# Designing a minibinder for a MarR-type protein

The target is a bacterial HTH marR-type domain-containing protein.

Target sequence: MQSPTGVGFLLSQMGVFVSDGFAERVAALGLTPPQVGVLRLISQTPGLSQQALADRLGILPSRMVGLVDDLEARGLVERSRNPQDRRLYALHPTERGWETLASVSVIAVEFEREVCAPLSEREAGVLTDLLRRLADGHELPVGVHLGYRHLTEGDAG

Starting binder sequence: SKIKKIKKIIPALKESLSQIFPPSEMKRVKKILEKIEKILEKAVKKGEPIGEETIKEFEELMPDLDEPKKRVFRAFLKVLIKKFNEEIQ

The predicted pose of the binder on its target:
Amino acid sequence: MQSPTGVGFLLSQMGVFVSDGFAERVAALGLTPPQVGVLRLISQTPGLSQQALADRLGILPSRMVGLVDDLEARGLVERSRNPQDRRLYALHPTERGWETLASVSVIAVEFEREVCAPLSEREAGVLTDLLRRLADGHELPVGVHLGYRHLTEGDAG
Amino acid sequence: SKIKKIKKIIPALKESLSQIFPPSEMKRVKKILEKIEKILEKAVKKGEPIGEETIKEFEELMPDLDEPKKRVFRAFLKVLIKKFNEEIQ
Repeated sequence: MQSPTGVGFLLSQMGVFVSDGFAERVAALGLTPPQVGVLRLISQTPGLSQQALADRLGILPSRMVGLVDDLEARGLVERSRNPQDRRLYALHPTERGWETLASVSVIAVEFEREVCAPLSEREAGVLTDLLRRLADGHELPVGVHLGYRHLTEGDAG
Repeated sequence: SKIKKIKKIIPALKESLSQIFPPSEMKRVKKILEKIEKILEKAVKKGEPIGEETIKEFEELMPDLDEPKKRVFRAFLKVLIKKFNEEIQ
């Protein structure tokens, strides 16, 4: 184990803290972070197929099917057939799905404030810029959080 | 404070809506959110929850949006009002 004060160690530590904290807070809405991620992506790209969504999130197609089925069963997402290509399903949020996304937005802001409370507004901005540079340098996807797929142990069930 | 908490929520909703609405429509959405913020500030000073009359006022602010976009914006307002009323008590 390398020094507990290095950037890599601290990022790993803070990553777990932030991931757990977000999961705990969205659980109050009855959702897991992967479900939130899928719902958010659907809202930003209405009409994408389940396969396209799985590719963007970097998760197995079978796991995507389960996540979408769960969201649909909760009334948060609905499917429609593409009238020009009946083999394709278009996904989009329901009214309840949009309300849920708004609630997640509130949670995210409140949690961001709590996470960054030890920092000034300027320091939080600098940290954001530095983290973006690290992500870009390692070619991480913009606007897509992939960490939750690695933290889930494969919910087969 | 209650005003401070509510003022932090509106930028979050604006950011989320900017990922849904095109920039040209976001100009109108931002103006609407500014008017809503002023109404909420008055309600906080009076210590009054948001009631039906104020909800009607918010509905009147949306005539420039088509119905699908009004539905999205209305969903976001519903959450904002719920959060506001929880903070007031």

All structures and binding effects here are computed predictions, not experimental findings.

## Pro11Ser and Val72Ile

Problem: Is any binding penalty predicted from Pro11Ser with Val72Ile?

Solution: None; the predicted bonus is large. In the binder's fourth helix, the bigger Ile72 rests on target Trp98, as valine did. Position 11 makes no steady contact either way, though removing proline may favor the first helix. Neither replacement can take sole credit. This variant becomes the template, the best design so far, on which further replacements are made.

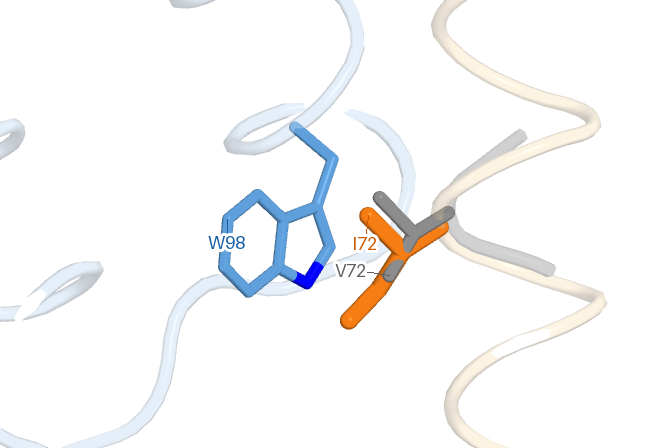
Val72Ile beside target Trp98, with the old side chain gray, the new one orange and target residues blue. Throughout, dashed lines are the polar contacts of just the one model drawn; the text goes by what most predictions agree on, which may be fewer bonds.

## Ala12Asn and Lys78Tyr

Problem: Do Ala12Asn and Lys78Tyr strengthen predicted binding?

Solution: No, it gets much weaker. The binder takes a different pose. Asn12, in the first helix, still touches target Val109, but Tyr78, in the fourth, loses lysine's packing and salt bridge with target Glu99. Both replacements are discarded.

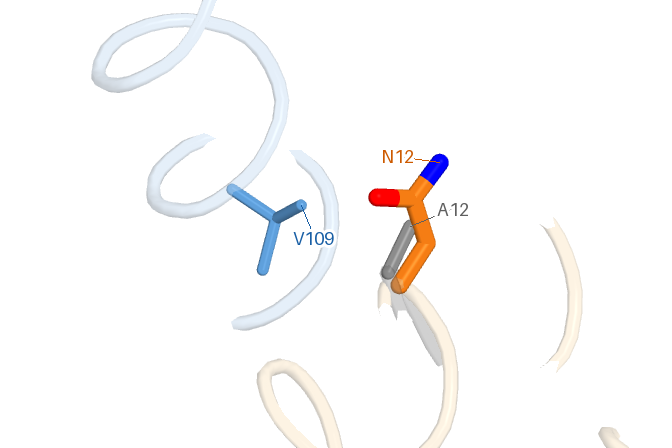
Ala12Asn near target Val109, with the old binder laid onto the new pose.

## Ile72Tyr and Lys78Ile

Problem: Suppose Ile72Tyr and Lys78Ile were present. Would the binder be expected to become poorer?

Solution: Yes, far poorer. In a shifted pose, Tyr72 keeps target Trp98, reaches Leu101 and hydrogen-bonds to Ser105. Ile78 lies against target Glu99 but cannot pair with its charge, a loss that may outweigh the new contacts. The template stays.

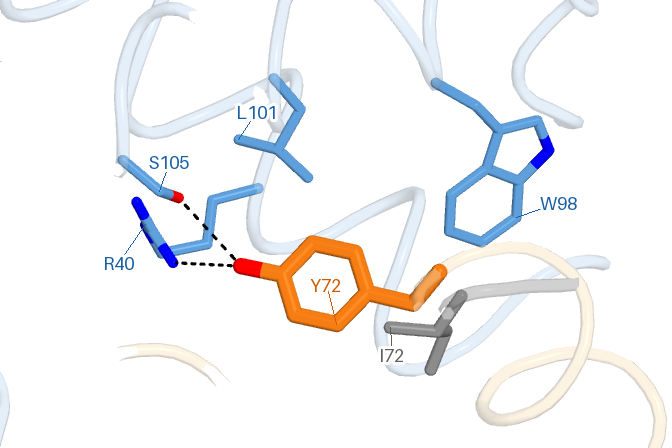
Ile72Tyr with target Trp98, Leu101 and Ser105, the old binder laid onto the new pose.

## Lys78Gln

Problem: Could you tell me whether Lys78Gln alone improves predicted affinity?

Solution: No, it drops. Neutral glutamine only grazes target Glu99, where lysine formed a salt bridge. Every replacement tried here removes the positive charge and accompanies a decline, suggesting that the charge matters. Lys78 stays.

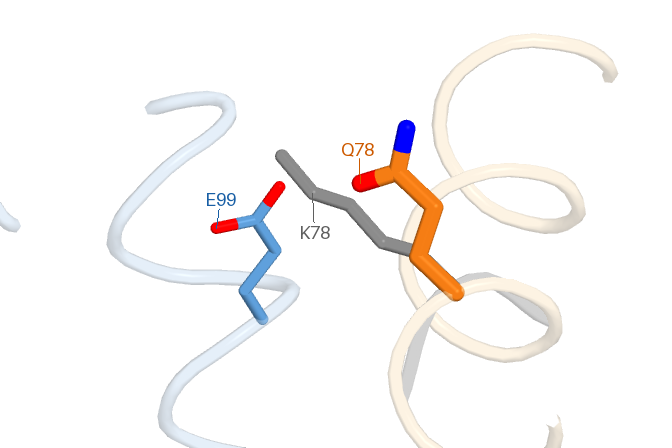
Lys78Gln beside target Glu99.

## Ala12Asn

Problem: Is the variant with only Ala12Asn a poorer predicted binder than the template?

Solution: Yes, much poorer. The pose shifts, and Asn12 adds contact with target Glu110 and a hydrogen bond to Arg113. These gains do not explain the decline; a polar amide may be costly to bury against target Val109. The replacement is dropped.

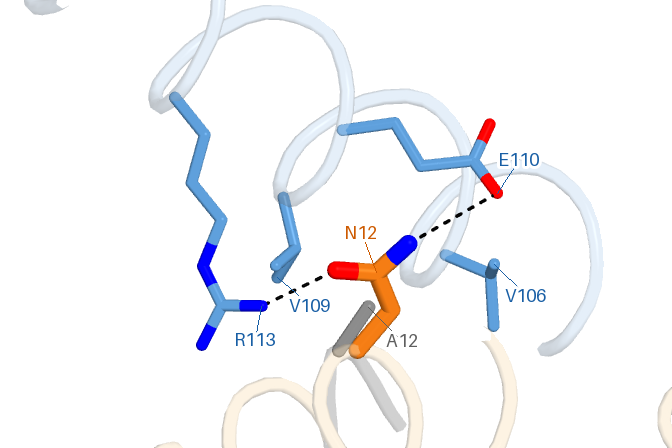
Ala12Asn with target Val106, Val109, Glu110 and Arg113, the old binder laid onto the new pose.

## Ala12Ile and Ile20Phe

Problem: Any predicted binding penalty from Ala12Ile with Ile20Phe?

Solution: None; it's a bonus. Where alanine touched only target Val109, Ile12 also reaches Val106 and Glu110. Further along the first helix, position 20 trades target Trp98 for Leu101. The pose shifts, and binder Ser11 now hydrogen-bonds to target Arg113. Larger hydrophobic side chains plausibly suit these nonpolar patches, though their separate effects are unknown. This variant becomes the template.

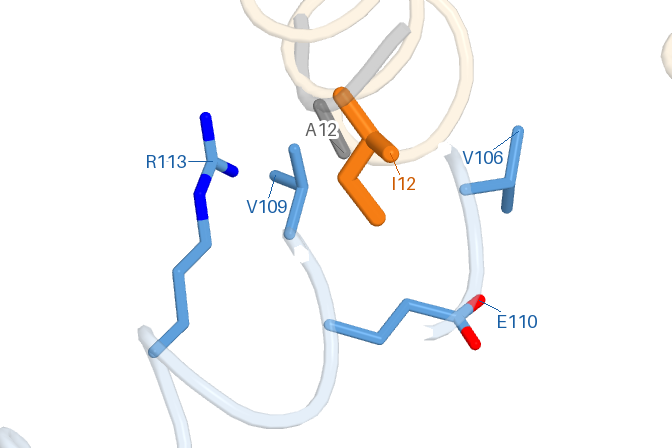
Ala12Ile with target Val106, Val109, Glu110 and Arg113, the old binder laid onto the new pose.

## Arg71Ile

Problem: Does Arg71Ile strengthen modelled binding?

Solution: No, it stays about the same. Both side chains lean on target Trp98 from the fourth helix, so this contact seems not to need a charge. The template keeps Arg71.

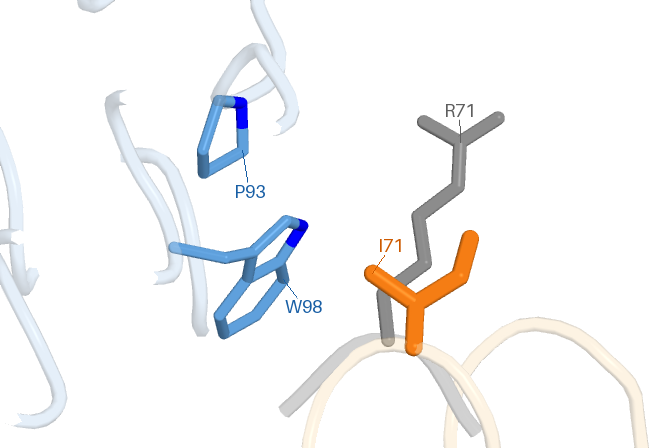
Arg71Ile near target Pro93 and Trp98.

## Ser24Glu and Met62Ile

Problem: With Ser24Glu and Met62Ile present, would predicted binding be poorer?

Solution: No, about as good as before. Binder positions 24, in the second helix, and 62, in a loop, make no lasting target contact before or after. Neither replacement is kept.

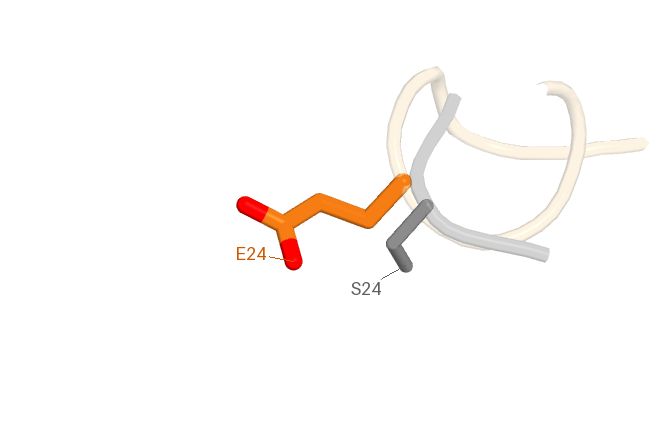
Ser24Glu, with no target residue close enough to draw.

## Ile10Val

Problem: Can you say whether Ile10Val improves computed affinity?

Solution: No, it holds steady. Although position 10 lies in the first helix, neither side chain engages the target, so trimming it probably matters little. The template is unchanged.

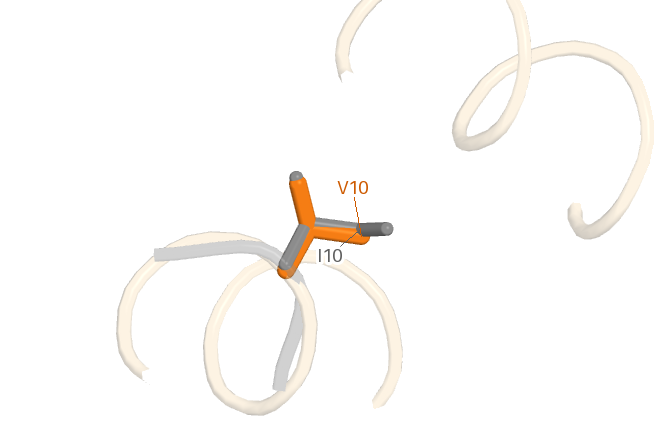
Ile10Val, with no target residue near enough to show.

## Lys8Tyr and Ser16His

Problem: Is the variant with Lys8Tyr and Ser16His expected to bind more poorly than the template?

Solution: Yes, far more poorly. Lys8 only brushed target Arg113, whereas Tyr8 covers it and Val109. His16 hydrogen-bonds to target Ser105, but serine's bond to that residue's backbone is gone, as are binder Ser11's bonds to target Arg113. The two rings may crowd the first helix's contact face. Both are discarded.

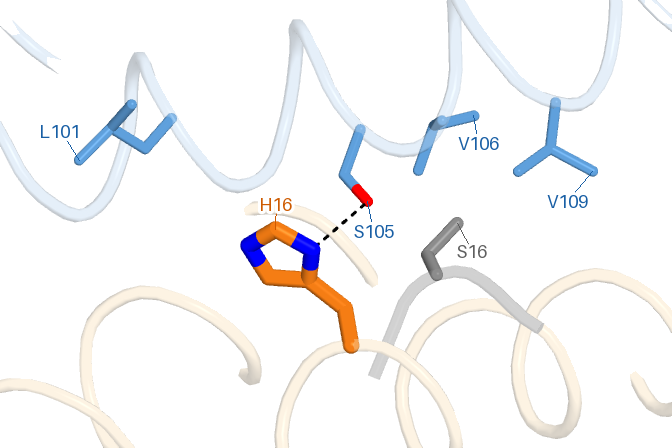
Ser16His with target Leu101, Ser105, Val106 and Val109.

## Gln19Glu and Ile72Glu

Problem: Do Gln19Glu and Ile72Glu carry a predicted binding penalty?

Solution: Yes, a penalty. In the first helix, Glu19 turns a hydrogen bond with target Arg40 into a salt bridge. Glu72, however, loses isoleucine's contact with target Ala102 and sets a charge against Trp98, which may cost more than the bridge gains. The template stays.

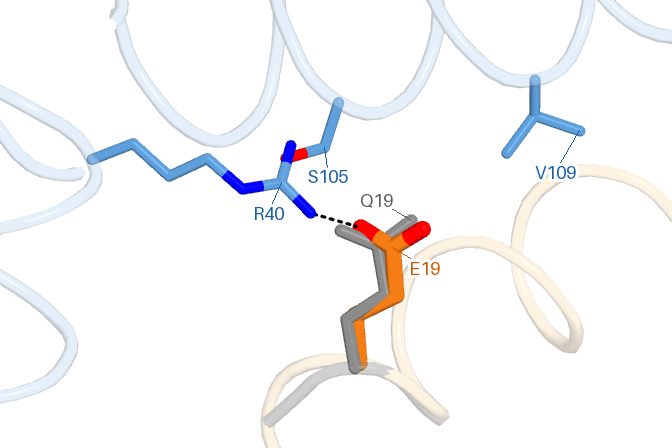
Gln19Glu with target Arg40, Ser105 and Val109.

## Ser11Trp and Phe20His

Problem: Do Ser11Trp and Phe20His strengthen computed binding?

Solution: No, it weakens sharply. Trp11 lies on target Val109 but forfeits serine's hydrogen bonds to Arg113, and binder Glu15 loses its salt bridge to that arginine. The more polar His20 leaves target Leu101 and hardly reaches Trp98. Either replacement could be responsible, and neither is kept.

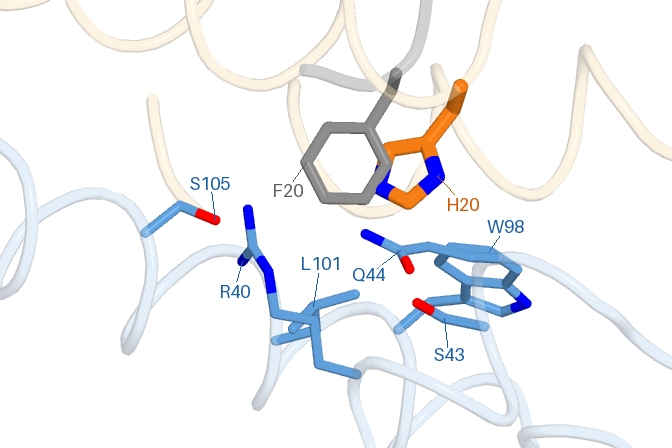
Phe20His with nearby target residues, including Trp98, Leu101 and Ser105.

## Glu15Arg and Phe20Ile

Problem: Suppose Glu15Arg and Phe20Ile were introduced. Would the binder be predicted to fare worse?

Solution: Yes, much worse. In the first helix, Glu15 rested on target Val109 and paired with Arg113. Arg15 does neither, perhaps repelled by the like charge. Ile20 touches target Trp98 instead of Leu101, and binder Ser11 also lets go of target Arg113. The template stays.

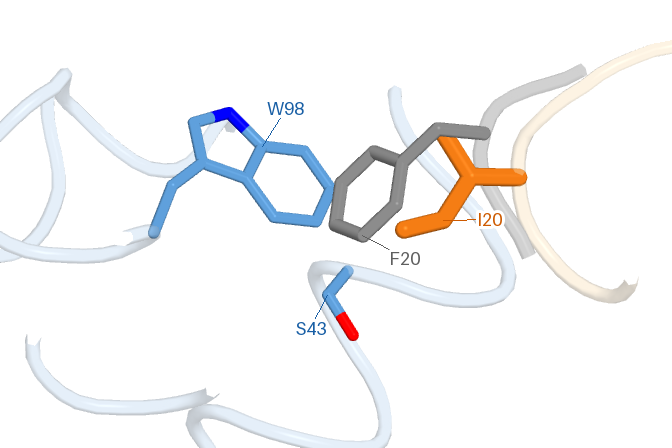
Phe20Ile near target Ser43 and Trp98, with the old binder laid onto the new pose.

## Glu15Trp and Phe20Glu

Problem: Could you tell me whether Glu15Trp with Phe20Glu improves modelled affinity?

Solution: No, it drops steeply. Trp15 has no steady target contact, so the salt bridge to Arg113 is again lost. Charged Glu20 abandons hydrophobic target Leu101 and only skims Trp98. Both losses may contribute, and both replacements are dropped.

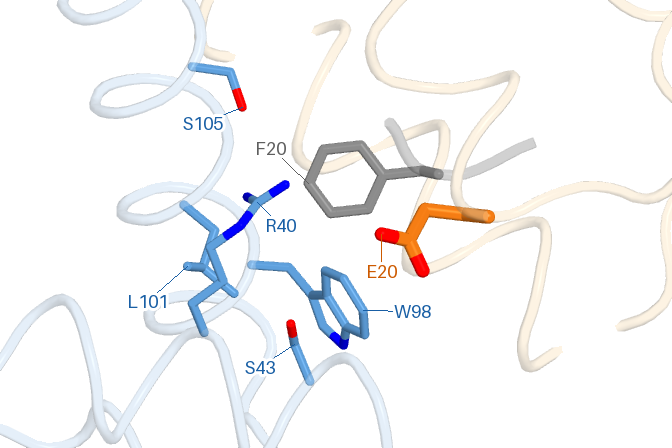
Phe20Glu with nearby target residues, including Trp98, Leu101 and Ser105.

## Phe76His

Problem: Is the Phe76His variant a poorer predicted binder than the template?

Solution: No, it is a better one. In the fourth helix, phenylalanine touched target Ala102, Ser105 and Val106; histidine keeps only Ala102. Meanwhile, binder Ser16 gains a hydrogen bond to target Ser105 and contact with Val106, and binder Phe20 reaches Ser105. The smaller ring may let the first helix settle closer. This variant becomes the template.

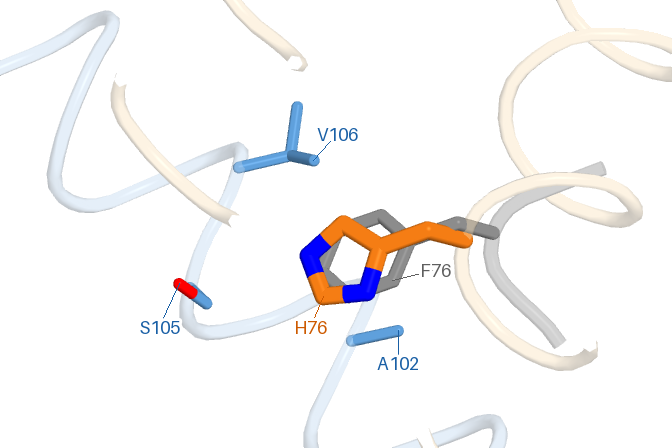
Phe76His with target Ala102, Ser105 and Val106.

## The resulting design

The best design carries Pro11Ser, Ala12Ile, Ile20Phe, Val72Ile and Phe76His. It is predicted to bind far better than the starting binder, with a confidently modelled interface.

Final binder sequence: SKIKKIKKIISILKESLSQFFPPSEMKRVKKILEKIEKILEKAVKKGEPIGEETIKEFEELMPDLDEPKKRIFRAHLKVLIKKFNEEIQ

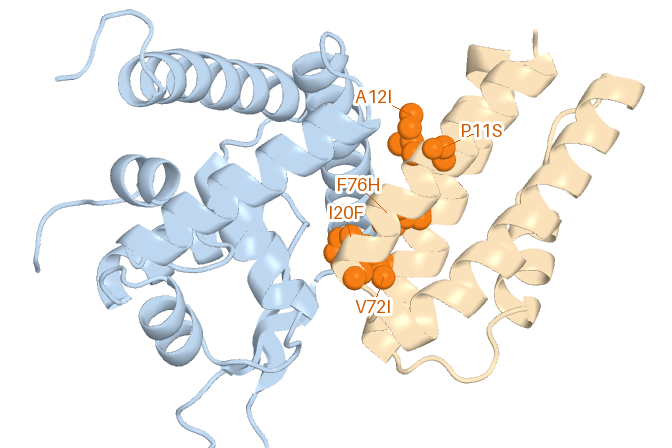
The final complex, with the target pale blue, the binder pale orange and side chains that differ from the start as orange spheres.

## What this target wants

The predictions favor a binder whose first and fourth helices cover the target's helical face from Trp98 to Arg113. Hydrophobic side chains suit the nonpolar patches: binder Ile12 on target Val109, Phe20 on Leu101, Ile72 on Trp98, Leu101 and Ala102, and Val79 on Ala102 and Val106. At binder position 76, histidine is favored over phenylalanine.

Polar partners complete the modelled interface. Binder Lys78 pairs with target Glu95 and Glu99, Lys83 with Glu110, and Glu15 with Arg113. Binder Ser11, Ser16 and Gln19 hydrogen-bond to target Arg113, Ser105 and Arg40, respectively.

The predictions most directly disfavor asparagine at binder position 12 and losing the charge at 78. Evidence from paired replacements also cautions against bulky rings at 8, 11 and 16, losing the acid at 15, and polar side chains at 20 or 72.